User: A tryptophan sits beside a phenylalanine in a loop of my target, a YHS domain protein from Cytophagales. I have a 94-residue minibinder designed against that site.

Target: MKKILICLWLAGVTSSFAQTDLVRQKEYNLKKGIALEGYDPVSYFNGKPLEGESEFSTTYHGVTYRFATAENKKKFLSSPDQFEPAYGGWCAYAMGETGEKVKIDPETFKIIGGRLYLFYNFWGNNTLTDWNKNEPKLKDKGDRNWKKFVPGL

Starting binder: MKYKKIELPEDPEELRKILKEKLKGSEEVHVQVGKGVLIIDRDDDLYRAQTWGKIFASFGLSQPEMVPFEEAFELILKAVEKFPDPKVFYREKK

In silico complex, binder last:
Amino acid sequence: MKKILICLWLAGVTSSFAQTDLVRQKEYNLKKGIALEGYDPVSYFNGKPLEGESEFSTTYHGVTYRFATAENKKKFLSSPDQFEPAYGGWCAYAMGETGEKVKIDPETFKIIGGRLYLFYNFWGNNTLTDWNKNEPKLKDKGDRNWKKFVPGL
Amino acid sequence: MKYKKIELPEDPEELRKILKEKLKGSEEVHVQVGKGVLIIDRDDDLYRAQTWGKIFASFGLSQPEMVPFEEAFELILKAVEKFPDPKVFYREKK
Repeated sequence: MKKILICLWLAGVTSSFAQTDLVRQKEYNLKKGIALEGYDPVSYFNGKPLEGESEFSTTYHGVTYRFATAENKKKFLSSPDQFEPAYGGWCAYAMGETGEKVKIDPETFKIIGGRLYLFYNFWGNNTLTDWNKNEPKLKDKGDRNWKKFVPGL
Repeated sequence: MKYKKIELPEDPEELRKILKEKLKGSEEVHVQVGKGVLIIDRDDDLYRAQTWGKIFASFGLSQPEMVPFEEAFELILKAVEKFPDPKVFYREKK
């Protein structure tokens, strides 16, 4: 009886962790499992987005990040939640405005409250400009909309 | 890697041919209509299709969907044929 109950509890816990990784893999903006189109999430906080290198990578709860340097990888590993993009790396303006997932320009970004936000910006349609016109309302809506995709996270 | 614009021919058969050829050779294709956009990006043997903007609401893509090549091509063609003044941009493979 006790041994069977222990196995059932461990199986349940393992299944819950696997579901968390699967939800993140489903909902985040990933290409071949890689976030931020391969840009280094730490580099944004150093003031300039940099492309990551394949030799400096890690997978955090089902999402793979690449880094420009071993130092940036080490910084990420010490505090991963600090460096992850808002809204799974989807366009913050679209998430705020309509709750839709839209790809981003990895070089169009804003740090808000210590978090990385990213934006669609192509051929004269720079959604960071539109975001700045009503950031408090759009962020509030974006936070509520993103929660619909990842309610248990 | 730079995005290039497709010059859209008036002839429907030439249009279908160039859009299909460019999709086959591209990592990404964007169809911009005003502030609305259809985005098709390649992921191995499938394409991730997504839209944004009210003008694309009839496409029924409430979130990104993985579709085969022929469906991705038909979405691009539909966007170009249905709306006025579409602009098509692409980014080549590697």

How should I read the mutants?

Reply: That pair is the target's Phe122 and Trp123. The site also includes a helical patch around Tyr93 and several loop lysines. All structures are computed, as is every verdict on whether binding rises, falls or holds; nothing is measured. Each mutant is built on the best binder so far, the reference, and compared with it.

User: What do Arg42Asn and Asp44Glu do together?

Reply: The mutant scores level with the reference, which stays. On the binder's second strand, Asn42 loses arginine's backbone hydrogen bond to target Lys31. In the next loop, Glu44 keeps the negative charge and the salt bridge to target Lys32.

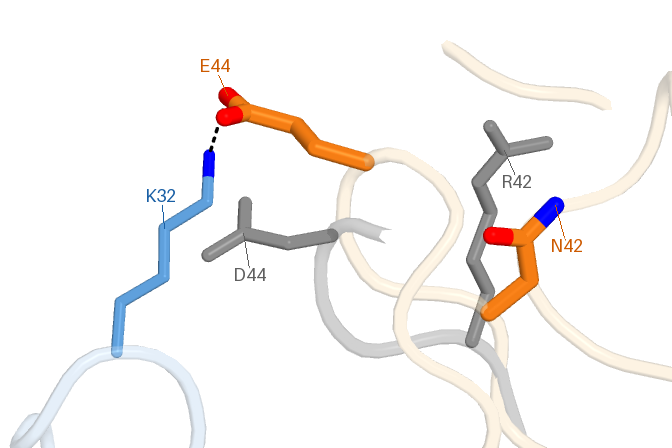
Arg42Asn and Asp44Glu near target Lys32, with old side chains gray, new ones orange and target residues blue. Here and below, any dashes link polar atoms that lie close in one sampled model; some don't hold up in repeat predictions, and the text doesn't count them.

User: And Arg48Phe, on the third strand?

Reply: It scores far below the reference. Arginine hydrogen-bonds to target Asn29 and the Leu30 backbone, and lies against Trp90. Phenylalanine finds no lasting contact, so a rigid ring probably fits this partly polar spot badly.

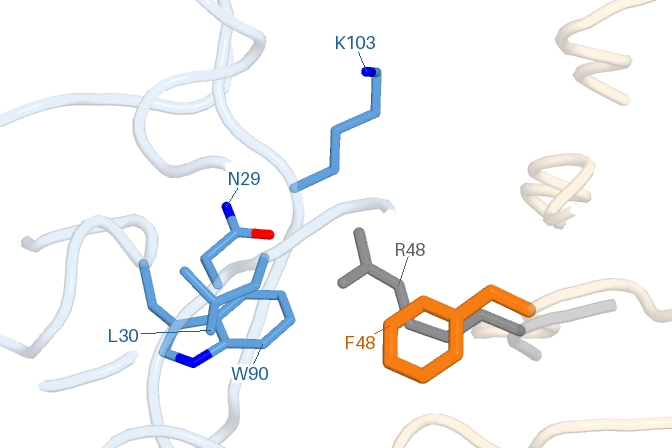
Arg48Phe with target Asn29, Leu30, Trp90 and Lys103.

User: How does Phe89Asp fare, on the fifth strand?

Reply: This one scores below the reference. Both side chains touch target Trp123, but a carboxylate is probably a poor partner for its largely nonpolar ring.

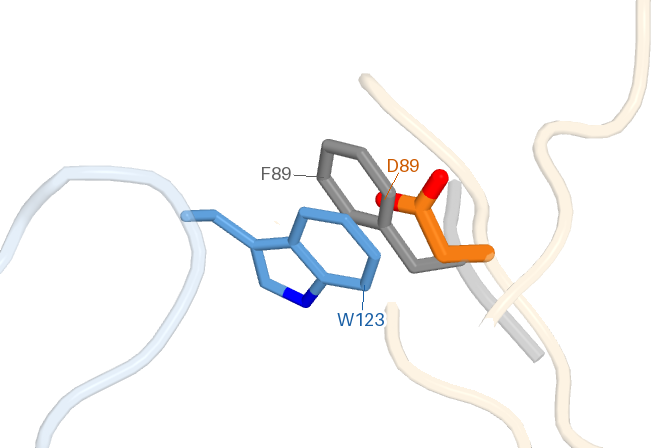
Phe89Asp beside target Trp123.

User: What about Gln50Arg with Phe89Tyr?

Reply: The pair scores below the reference. On the third strand, position 50 shifts its hydrogen bond from the backbone of target Lys103 to that of Lys101, while Tyr89 stays against target Trp123. A positive charge among lysines may be unwelcome, but either mutation could be responsible.

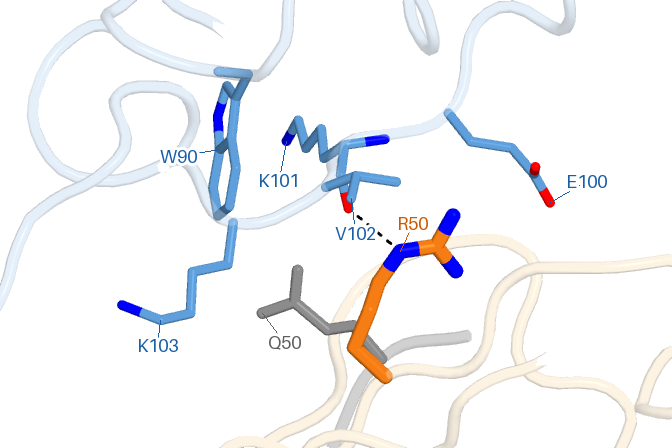
Gln50Arg with target Trp90 and Glu100 through Lys103.

User: Ile39Arg with Arg48Tyr?

Reply: The mutant scores far below the reference, and its placement on the target is uncertain. Ile39, on the second strand, normally rests against target Lys103 and Tyr120. A charge there and another ring at 48 are both plausible culprits.

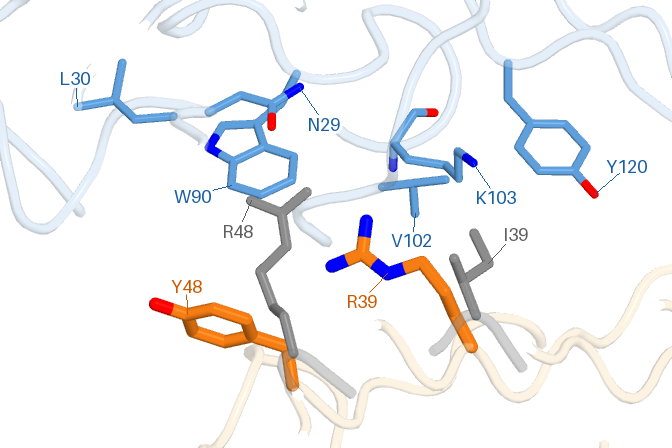
Ile39Arg and Arg48Tyr with target Asn29, Leu30, Trp90, Lys103 and Tyr120.

User: What happens with Trp52Phe, on the third strand?

Reply: It scores above the reference and replaces it. Phenylalanine keeps tryptophan's contacts with target Tyr93, Ala94 and Val102, and rests against Thr98 instead of hydrogen-bonding to it. The smaller ring may let the binder settle better, since its Gln32 and Gly53 gain hydrogen bonds to the target.

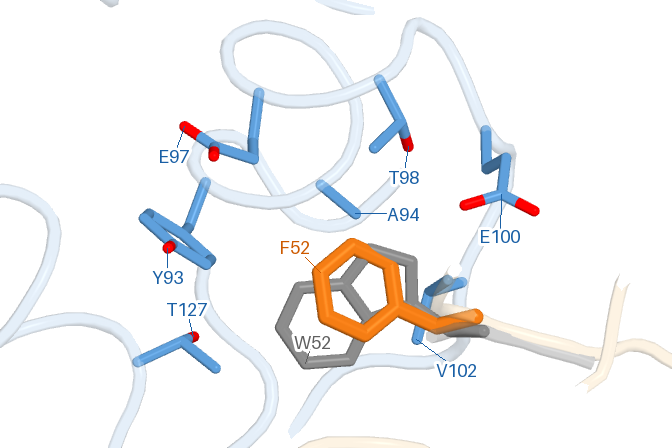
Trp52Phe among target Tyr93, Ala94, Thr98 and Val102.

User: And next door, Thr51Asn?

Reply: That scores below the new reference. Threonine only grazes the target, whereas asparagine hydrogen-bonds to its Glu100, but binder Phe52 loses touch with target Thr98. The new bond may not repay that disturbance, or the loss of a good strand-forming residue.

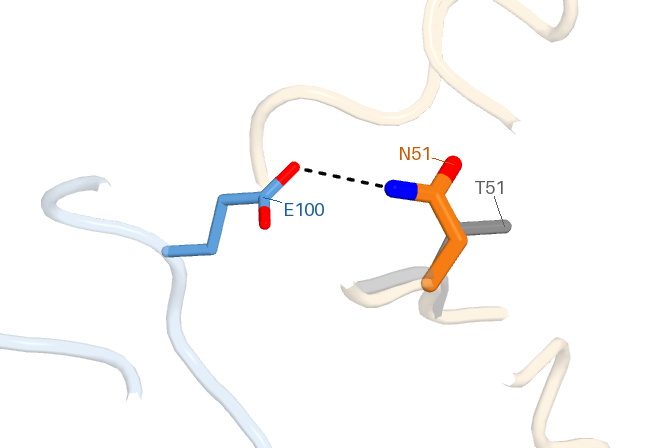
Thr51Asn beside target Glu100.

User: Pro64Ala, in a binder loop?

Reply: The mutant scores below the reference. Alanine still touches target Trp90 and Lys101, but neighbouring binder Gln63 loses its hydrogen bond to that lysine. Proline's rigidity may help shape the loop.

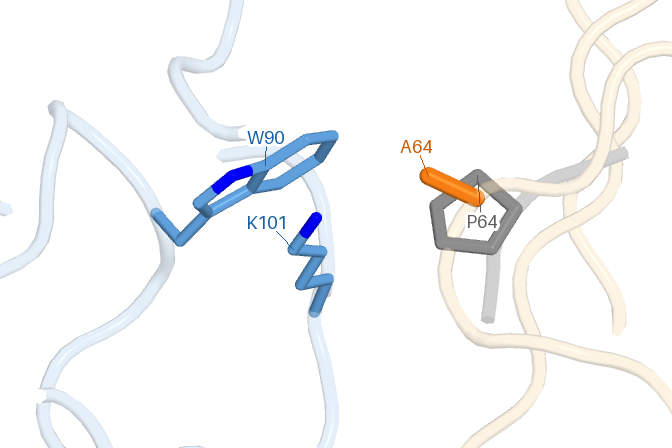
Pro64Ala with target Trp90 and Lys101.

User: How about Gln50Met with Gln63Asn?

Reply: Together they score above the reference, and both carry forward. Met50 gives up a hydrogen bond to the target's Lys103 backbone and lies against Val102 and Lys103, whose hydrocarbon portions should suit it. Asn63 leaves target Phe149 and hydrogen-bonds to the Lys101 backbone. Neither mutation can be credited alone.

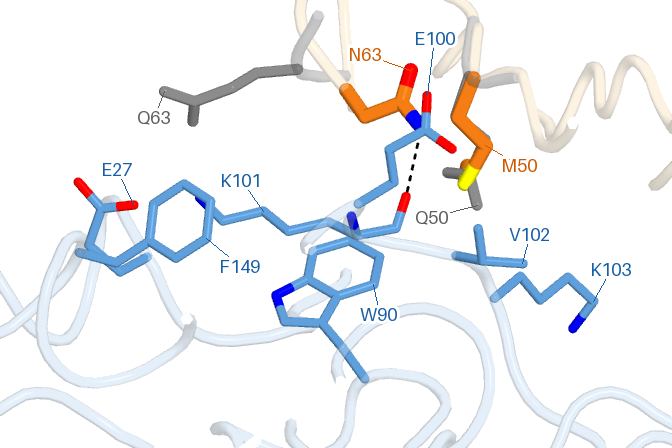
Gln50Met and Gln63Asn with target Lys101, Val102, Lys103 and Phe149.

User: Asp41Glu with Phe89Ile?

Reply: This mutant scores above the reference and takes its place. On the second strand, the longer Glu41 trades a salt bridge with target Lys31 for one with Lys103, though it remains near the like-charged Glu37. Ile89 keeps a nonpolar contact with target Trp123. The gain could come from either.

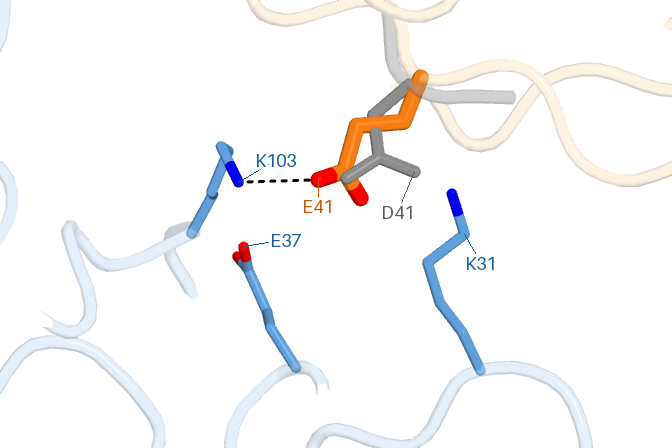
Asp41Glu with target Lys31, Glu37 and Lys103.

User: What do Lys35Ala and Phe52Asp do?

Reply: They score far below the reference. Ala35, in a binder loop, loses the salt bridge to target Asp130. Asp52 leaves the helical patch for target Tyr120 as the binder shifts. That patch probably takes a charge poorly, though both losses may matter.

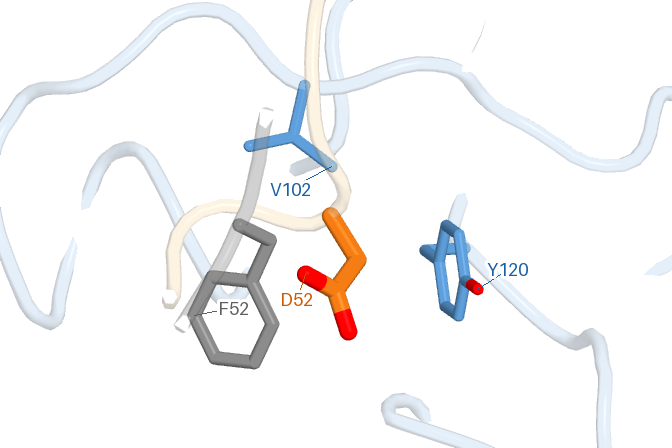
Phe52Asp with target Val102 and Tyr120, the old binder overlaid on the new pose.

User: Arg48Asn with Thr51Lys?

Reply: The pair scores about even with the reference and is not kept. Asn48 loses arginine's hold on the target, while Lys51 forms a salt bridge with target Glu100. One may offset the other, or a small residue at 48 may simply be easier to accommodate than a ring.

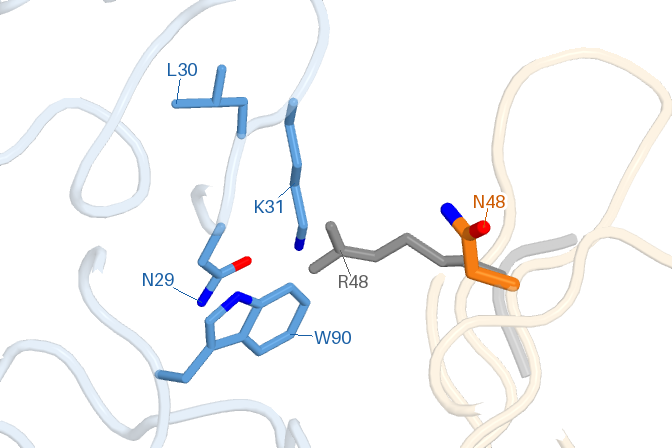
Arg48Asn with target Asn29, Leu30, Lys31 and Trp90.

User: And Asp43Ile with Pro86Ala?

Reply: The mutant roughly ties the reference, which stands. On the second strand, Ile43 drops a salt bridge to target Lys32, perhaps tolerable because binder Asp44 also supplies one. Loop position 86 has no persistent target contact either way.

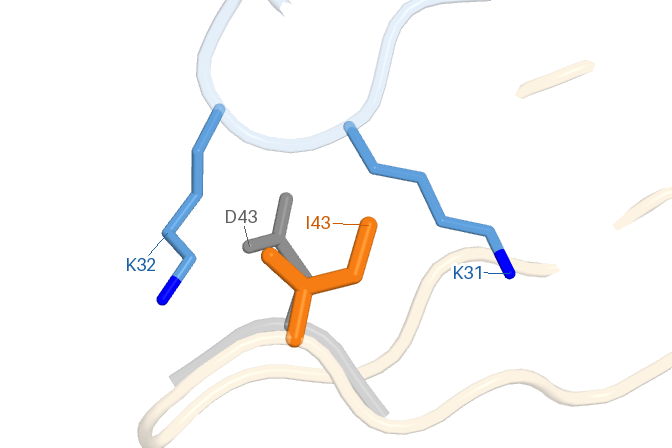
Asp43Ile near target Lys31 and Lys32.

User: What about Glu28Asn with Phe52Gly?

Reply: These score far below the reference, with no reliable placement predicted. The mutations remove the first-strand charge that pairs with target Lys103 and the ring that covers the helical patch. Either loss could unseat the binder.

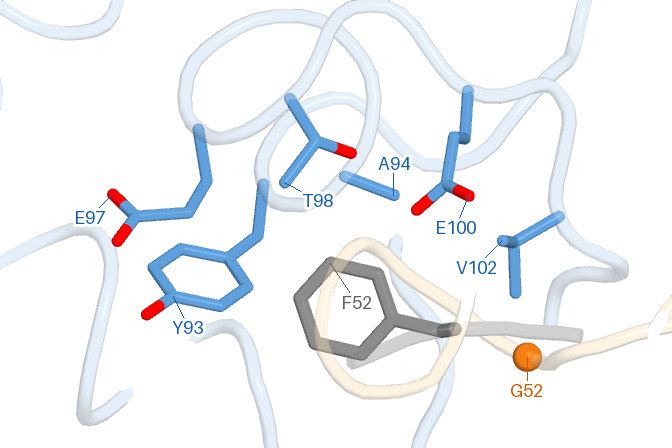
Phe52Gly near target Tyr93, Ala94, Thr98 and Val102, the mutant overlaid on the earlier pose.

User: Lys5Gln with Phe52Glu?

Reply: The mutant scores below the reference. Gln5, in a loop, keeps its contact with target Trp123 and adds a hydrogen bond. Glu52 still touches target Ala94 and Val102, but loses Tyr93, Glu97 and Thr98 and sits near the negative Glu100. That makes it the likelier, though unproven, cause.

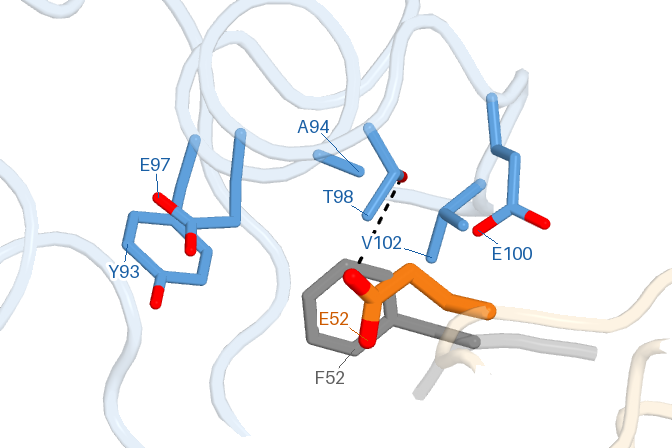
Phe52Glu with target Tyr93, Ala94, Val102 and Glu100.

User: How do Ile39Leu and Arg42Ala fare?

Reply: They score far below the reference, and the binder's position becomes uncertain, so contacts cannot explain the drop. Leucine's different branching might fit poorly against target Lys103 and Tyr120, or alanine might weaken the strand beside target Lys31.

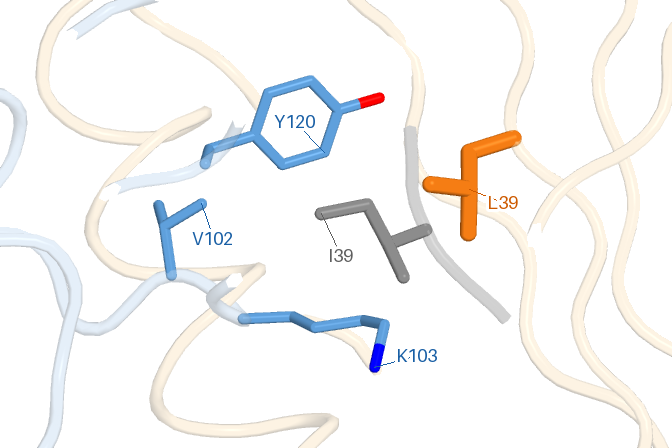
Ile39Leu near target Val102, Lys103 and Tyr120, the mutant overlaid on the earlier pose.

User: Gln32Asn, on the first strand?

Reply: It scores below the reference. Glutamine hydrogen-bonds to target Tyr120 and the Phe122 backbone, while asparagine, apparently too short, only brushes Asn125. Binder Lys35 also loses its salt bridge.

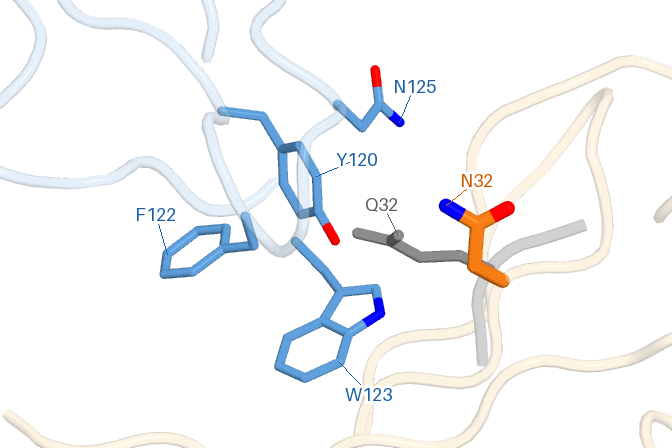
Gln32Asn with target Tyr120, Phe122, Trp123 and Asn125.

User: And Lys35Arg?

Reply: That scores on a par with the reference, which is retained. Both side chains form a salt bridge with target Asp130, suggesting that either positive group serves.

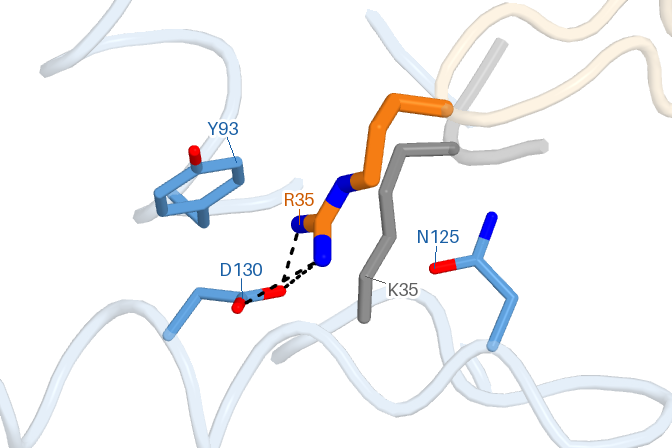
Lys35Arg with target Tyr93, Asn125 and Asp130.

User: Which design comes out best?

Reply: The one carrying Asp41Glu, Gln50Met, Trp52Phe, Gln63Asn and Phe89Ile. It scores far above the start and has a confidently predicted interface, though real binding is unknown.

Final binder: MKYKKIELPEDPEELRKILKEKLKGSEEVHVQVGKGVLIIERDDDLYRAMTFGKIFASFGLSNPEMVPFEEAFELILKAVEKFPDPKVIYREKK

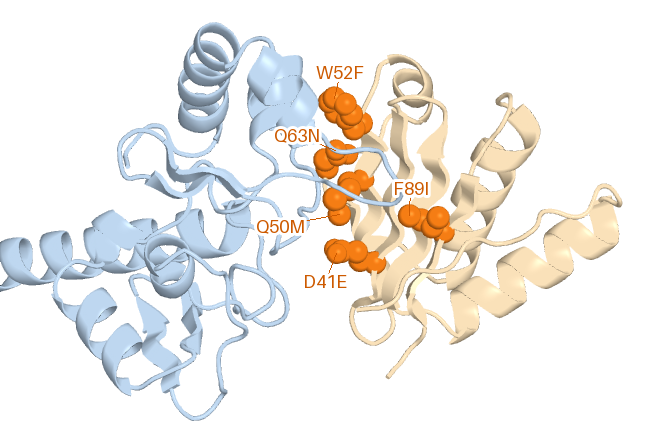
The final complex, target pale blue and binder pale orange, with side chains that differ from the start as orange spheres.

User: So what does this target want from a binder?

Reply: The predictions favor phenylalanine at binder position 52, against target Tyr93, Ala94, Thr98 and Val102. Around it, they favor nonpolar side chains: Ile39 against target Tyr120, Met50 against Val102 and Lys103, and Ile89 against Trp123. They also favor binder Gln32 for its reach, Thr51 over asparagine, and Asn63 and Pro64 beside target Lys101.

The best design pairs its Glu28 and Glu41 with target Lys103, places acids near target Lys32, and offers a positive charge at 35 to target Asp130. Binder Arg48 fits, though it appears replaceable in at least one combination.

The predictions disfavor rings at 48, aspartate at 89, and acids or glycine at 52, and they suggest caution at 39. The evidence for 28, 39, 41, 50, 63, isoleucine at 89 and the poor substitutes at 52 comes only from paired mutations, so those preferences are less certain.